Substitutions in a minibinder against glutamine--fructose-6-phosphate aminotransferase

The target is bacterial glutamine--fructose-6-phosphate aminotransferase [isomerizing].

Target sequence: MIGAAKEAELVKALFEAPRLIAEALTMDAELKAVAHDISKATDVIFLGRGAMFPLAMESALKLKEISYIHAEGYAAGELKHGPIALVDEYTPTVALAPLDEVFEKTASNLQEVAARGGPVIMIAPARAPDPHGAGIRRVAAPDCHPLIAPLVYAVPMQLLAYYTAVQKGTDVDQPRNLAKSVTVE

Starting binder: MSEYLSGLNEFQKEIYLSAARTFLHVARVLGEYNSDDDDDDDDDFFDFYLHALRRFLDDSYDFFFRN

Predicted structure:
């Protein structure tokens, strides 16, 4: 059964999730450095394909709400429909780029952003191929099954939002303020 | 739940729970996108997906606060 095989695959992936989340939490220092750069920007672009697109949107919303930066999430394939016009050396792009079936397309989109002079922060596993492009910075995330990638990649996105808000001087004395910024169910 | 979570400080626990809630929301959005066709097998999988993730979050909460 196709459905039963996918269900078993998800259960197996979730057994690994606690270890992978703990690993993702060690991205702390790199995300502080990214947050320092992000805090200087007026506009920030978040990109993702597939399951990373809704996460990109949610990540942008949280950054906007707690740091007052104009952050917007886009599907990586939609850049040419308007958002590419926003790209310049002062507009960072944060890309969620797990090693999933669309990684190569995501990487191609990041090369387009970099070619236009936009700084790119690529959140991707250390073993991911480097896209050729000036200004692409990889922040290494755990390598994980695509079915749980939104869970694992949400960790660095929460860290990024927290540290950006700290740099902007907003009220983030307690991590509970991060939870208030998530979309309620 | 795993010994990997037993060493987390309070900040890390809150980040973890915030990330898990974010993922639950993302999973619901993905289910909505996927349900526009009449493929009942996909709907069943996304129901299972949401249930598994909710249980994962509840287990994590119990682990952190029910020692």
């Amino acid at each position: 059964m196709i459905g039963a095989a996918k269900e078993a695959e998800l259960v197996k992936a979730l057994f690994e999730a606690p270890r992978l989340i703990a690993e993702a939490l060690t991205m702390d220092a790199e995300l502080k450095a990214v947050a320092h750069d992000i805090s200087k920007a007026t506009d920030v672009i978040f990109l993702g394909r597939g399951a990373m697109f809704p996460l990109a949107m949610e990540s942008a919303l949280k950054l906007k709400e707690i740091s007052y930066i104009h952050a917007e999430g886009y599907a990586a394939g939609e850049l040419k429909h308007g958002p590419i016009a926003l790209v310049d050396e002062y507009t960072p792009t944060v890309a969620l780029a797990p090693l999933d079936e669309v990684f190569e397309k995501t990487a191609s989109n990041l090369q387009e952003v970099a070619a236009r002079g936009g700084p790119v922060i690529m959140i991707a596993p250390a073993r991911a191929p480097d896209p050729h492009g000036a200004g692409i910075r990889r922040v290494a995330a755990p390598d994980c099954h695509p079915l749980i990638a939104p869970l694992v990649y949400a960790v660095p996105m929460q860290l990024l939002a927290y540290y950006t808000a700290v740099q902007k001087g907003t009220d983030v004395d307690q991590p509970r303020n991060l939870a208030k910024s998530v979309t309620v169910e | 739940m795993s010994e990997y979570l037993s060493g987390l400080n309070e900040f890390q626990k809150e980040i973890y729970l915030s990330a898990a809630r974010t993922f639950l929301h993302v999973a619901r959005v993905l289910g909505e996108y996927n349900s526009d066709d009449d493929d009942d097998d996909d709907d069943d999988f996304f129901d299972f997906y949401l249930h598994a993730l909710r249980r994962f979050l509840d287990d994590s909460y119990d682990f952190f606060f029910r020692n």

All structures and binding outcomes here are computed predictions, not measurements.

Trial 1 is R54N, in binder helix 3, where the arginine has no lasting contact with the target. With R54N, the predicted hold on the target tightens. The asparagine makes no steady contact either, and although binder V26 now reaches target P150, the contacts do not clearly explain the gain. This variant becomes the incumbent, the design on which further trials build.

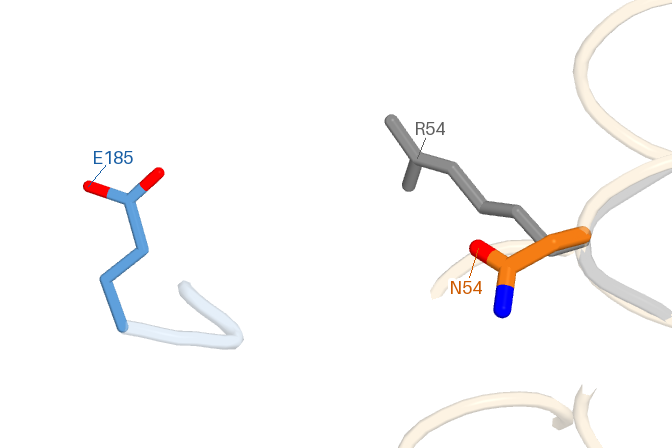
R54N near target E185, with the old side chain gray, the new one orange and the target blue. These views use one predicted model apiece and draw its polar contacts as dashes; the description keeps to bonds found in a majority of the models.

Trial 2 is A20K, in helix 2, where the alanine grazes target L151. In the model, A20K strongly disfavors binding. The lysine finds no steady partner, and binder M1, F45 and F48 lose contacts with target P18, E7 and V11, respectively. A long side chain probably lacks room here and shifts the binder. The incumbent stays.

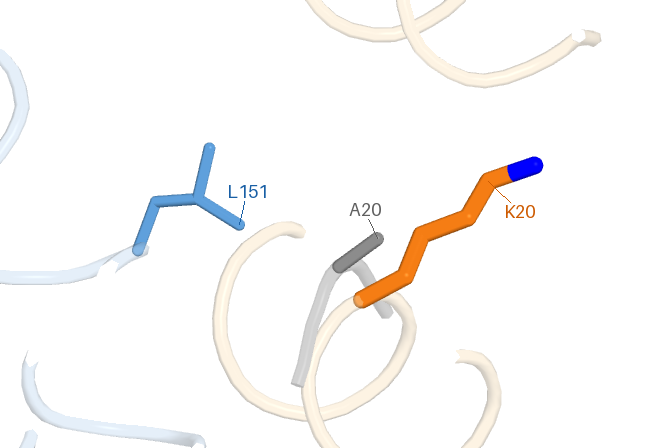
A20K beside target L151.

Trial 3 is S18D, in helix 2. The serine hydrogen-bonds to target Q158 and also touches target A179. Predicted affinity for the S18D variant goes up. The aspartate rests against Q158 without the hydrogen bond, and binder I15 gains target V155. The negative charge may suit nearby target K62 and R176, though no salt bridge is seen. S18D is carried forward.

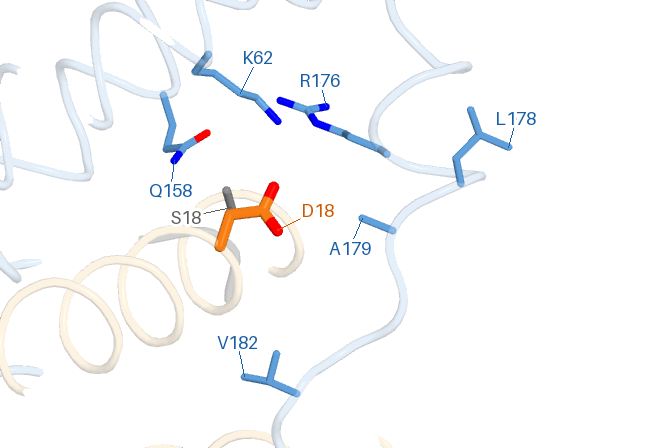
S18D among target K62, Q158, R176, L178, A179 and V182.

Trial 4 is M1P/Y49R. The N-terminal methionine lies against target P18, while the helix 3 tyrosine touches target L10 and hydrogen-bonds to the backbone of target L147. The computed effect on binding is positive. The new residues keep the P18 and L10 contacts, but the hydrogen bond goes. Binder F11 and E14 gain target L178, and binder Y16 gains P18. The binder may sit better overall, but neither substitution can be credited alone. Both are kept.

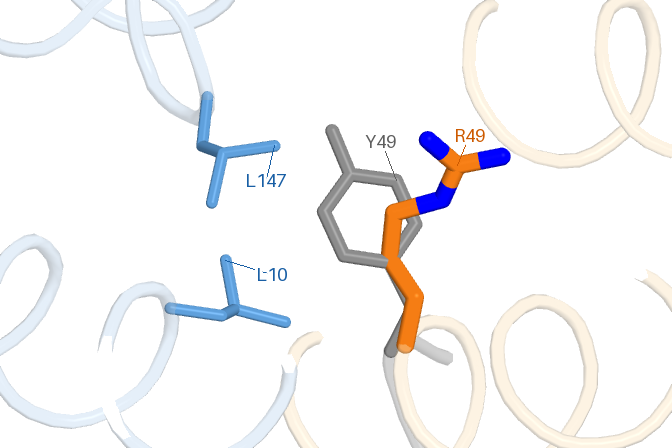
Y49R with target L10 and L147.

Trial 5 is F56M, in helix 3, where the ring spans target L14, A17, P18 and L151. With F56M installed, the design is expected to be a far inferior binder. Methionine retains only L151, suggesting that a slim, flexible chain cannot cover this hydrophobic patch as the ring does. F56 stays.

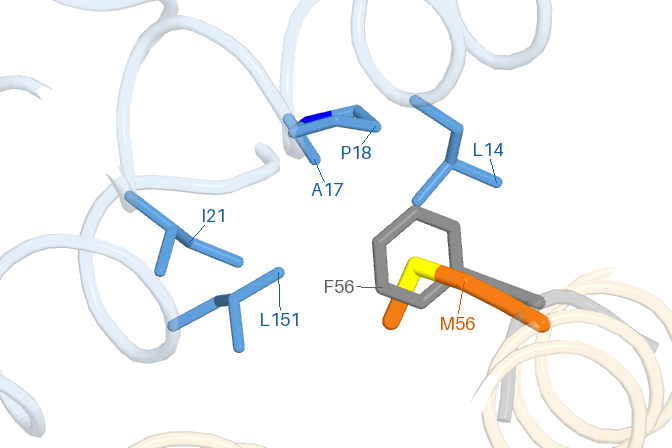
F56M with target L14, A17, P18, I21 and L151.

Trial 6 is A20I, returning to the alanine at the edge of target L151. The modeled complex suggests that A20I greatly loosens binding relative to the incumbent. Isoleucine does pack against L151, but binder F56 loses that residue, and binder F11 and E14 lose target L178. Since both a charged and a hydrophobic replacement fare badly, size is the likely problem. A20 stays.

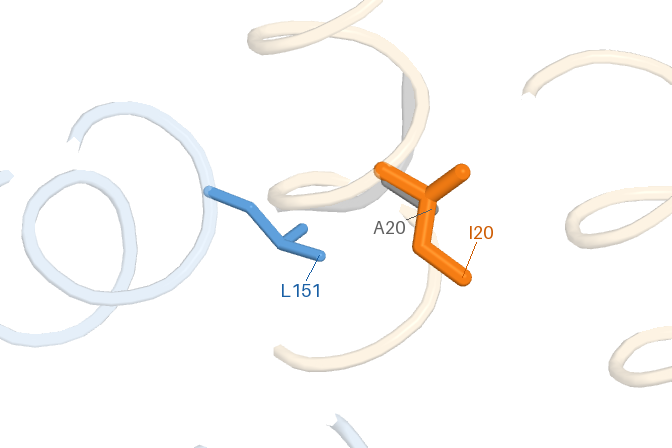
A20I beside target L151.

Trial 7 is Y4W, in helix 1, where the tyrosine rests on target P18 and R19. With Y4W, the predicted hold is about unchanged. Tryptophan keeps both partners and adds target A22, while binder F11 and E14 lose target L178. Either aromatic ring seems adequate here. The incumbent keeps Y4.

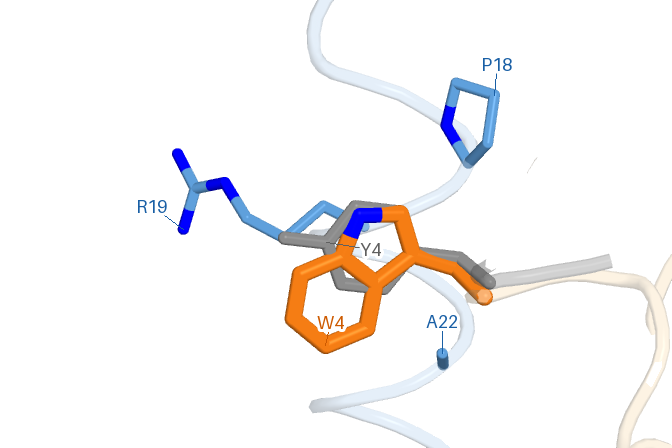
Y4W with target P18, R19 and A22.

Trial 8 is L53Y, in helix 3, where the leucine touches target L14. L53Y is predicted to disfavor binding. Tyrosine keeps L14, adds target L10 and hydrogen-bonds to the target L147 backbone, while binder Y16 loses target P18. The local contacts do not explain the decline, but accommodating the ring may disturb the fit elsewhere. L53 stays.

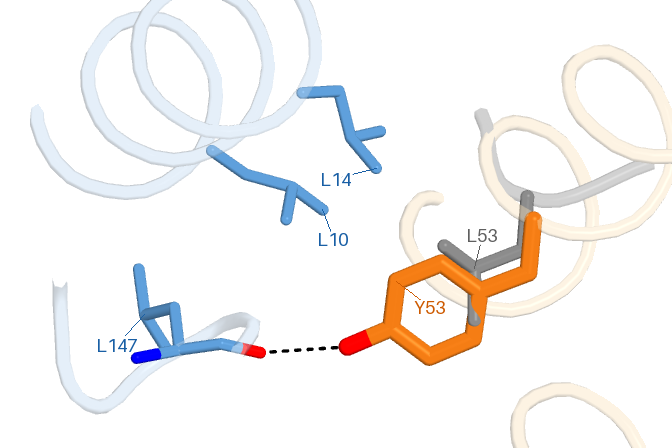
L53Y with target L10, L14 and L147.

Trial 9 is I15V/R49W/L53W. In helix 2, I15 sits among target L25, V155, Q158 and L159. In helix 3, R49 touches target L10 and L53 touches target L14. Predicted affinity falls sharply. Valine loses V155 and Q158, while the tryptophans keep the old partners and W53 adds target L151. An underfilled site at position 15 and crowding along helix 3 are both plausible, and the trial does not separate them. None is kept.

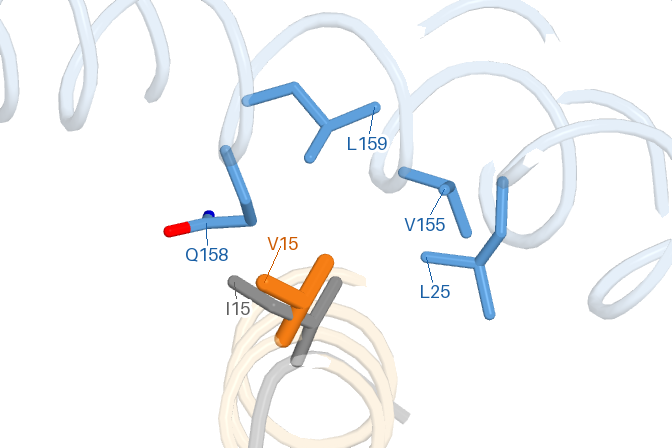
I15V with target L25, V155, Q158 and L159.

Trial 10 is E10A/A19L/D41N. In helix 2, E10 has no steady target contact and A19 nestles against target A154 and V155. In helix 3, D41 brushes target I2. The computed effect on binding is strongly negative. The binder can no longer be placed reliably, so new contacts cannot be read. Leucine may be too large for the close approach at position 19, but the other substitutions could also be responsible. The incumbent stays.

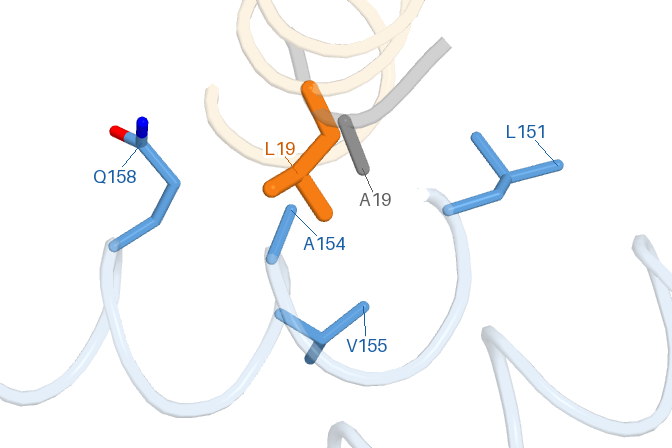
A19L with target L151, A154, V155 and Q158.

Trial 11 is N9D, in the loop before helix 2, where the asparagine has no regular target partner. With N9D installed, the design is predicted to be a roughly equivalent binder. Aspartate finds no partner either, and binder F11 loses target L178, a contact that appears to matter little. N9 stays.

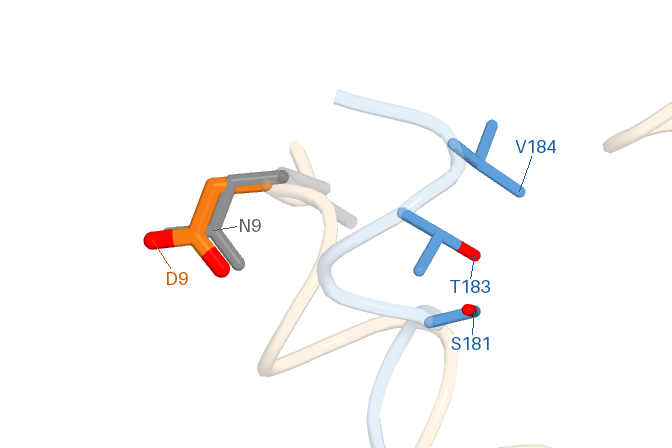
N9D near target S181, T183 and V184.

Trial 12 is E10Y, at the helix 2 glutamate that makes no lasting target contact. The model suggests that E10Y greatly loosens binding, and it yields no trustworthy placement of the binder. Contacts do not explain this. Glutamate may stabilize the start of its helix or complement nearby target K180. Its removal could therefore have contributed in trial 10 too. E10 stays.

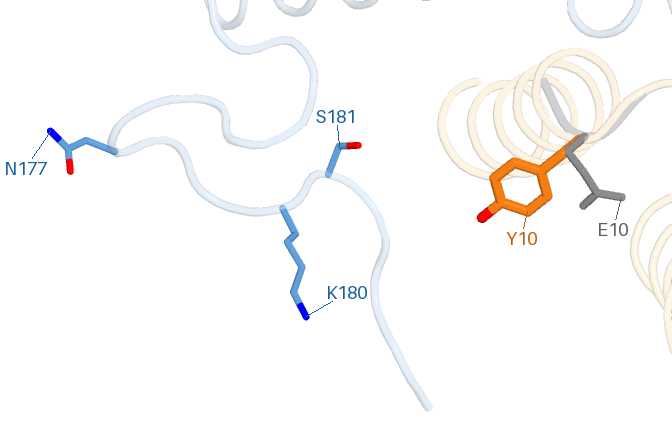
E10Y near target N177, K180 and S181.

Trial 13 is Y16L, in helix 2, where the ring lies across target P18 and I21. With Y16L, the predicted hold loosens markedly. Leucine keeps only I21, while binder I15 loses target V155 and binder F23 loses target I148. The ring's reach probably helps seat the whole helix. Y16 stays.

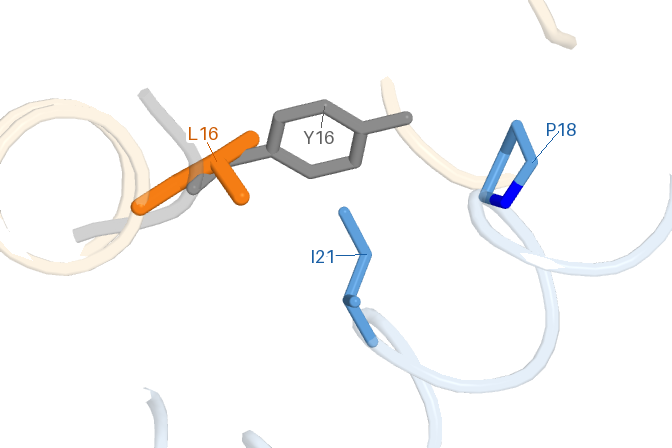
Y16L with target P18 and I21.

Trial 14 is E10M/Y33H/D41G. Binder E10 has no steady target partner, Y33 at the end of helix 2 skims target F53 and M57, and D41 lightly touches target I2. The combination is predicted to strongly disfavor binding, and the binder's position is again uncertain. Every variant tried without E10 shares this result, making its loss a likely cause, though glycine could also weaken helix 3 and Y33H may contribute. None is kept.

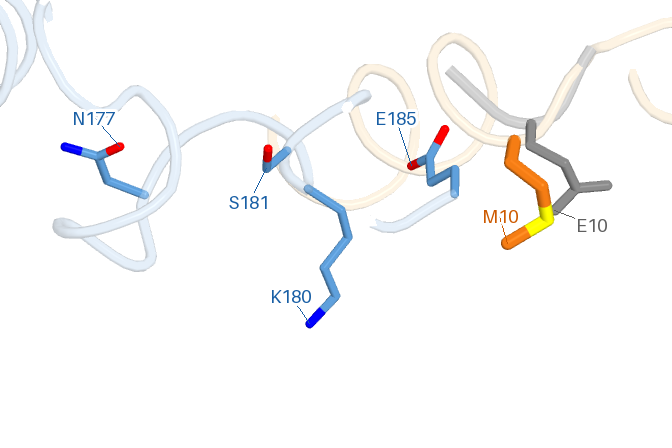
E10M near target N177, K180, S181 and E185.

Trial 15 is G31K/E32K/D37S, covering the end of helix 2 and the following loop. None of the old residues contacts the target steadily. Predicted affinity for this variant goes up. The new residues make no steady contacts either, and binder E14 loses target L178, so contacts do not account for the gain. Offsetting the binder's aspartate-rich stretch or replacing a helical glycine may stabilize the fold. All three enter the incumbent together.

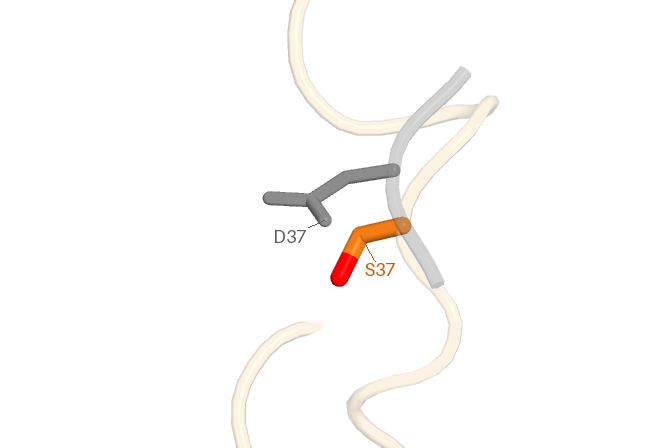
D37S, with no target residue close enough to be drawn.

The best design overall carries M1P/S18D/G31K/E32K/D37S/Y49R/R54N. It is predicted to bind far better than the start, and its interface is modeled with confidence.

Final binder: PSEYLSGLNEFQKEIYLDAARTFLHVARVLKKYNSDSDDDDDDDFFDFRLHALNRFLDDSYDFFFRN

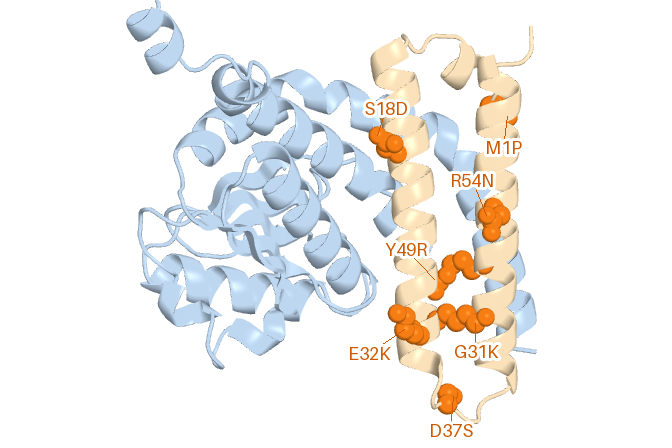
The final complex, with the target pale blue, the binder pale orange and side chains that differ from the start as orange spheres.

The predictions favor a binder that covers this target's hydrophobic helical surface with closely fitted side chains. Binder helix 2 carries much of the interface: I15 lies among target L25, V155 and L159, aromatic Y16 spans target P18 and I21, and small A19 meets target A154 and V155. Position 20 does best as alanine. In helix 3, the favored residues are phenylalanine at 56, against target A17, P18 and L151, and leucine at 53, against target L14. In helix 1, either tyrosine or tryptophan at 4 covers target P18 and R19.

Other modeled contacts are untested by substitution. Binder F11, F23, V26, L30, F45 and F48 extend the hydrophobic face, while binder T22 and H25 hydrogen-bond to target Q158 and E58, respectively.

The predicted gains leave this core intact. They come with aspartate at binder position 18, asparagine at 54, the M1P/Y49R pair and a less acidic segment around the end of helix 2. The predictions argue against enlarging binder A20, removing the rings at 16 or 56, putting a bulky aromatic at 53, or replacing binder E10 despite its lack of steady contacts. An added contact or hydrogen bond does not by itself mean better predicted binding.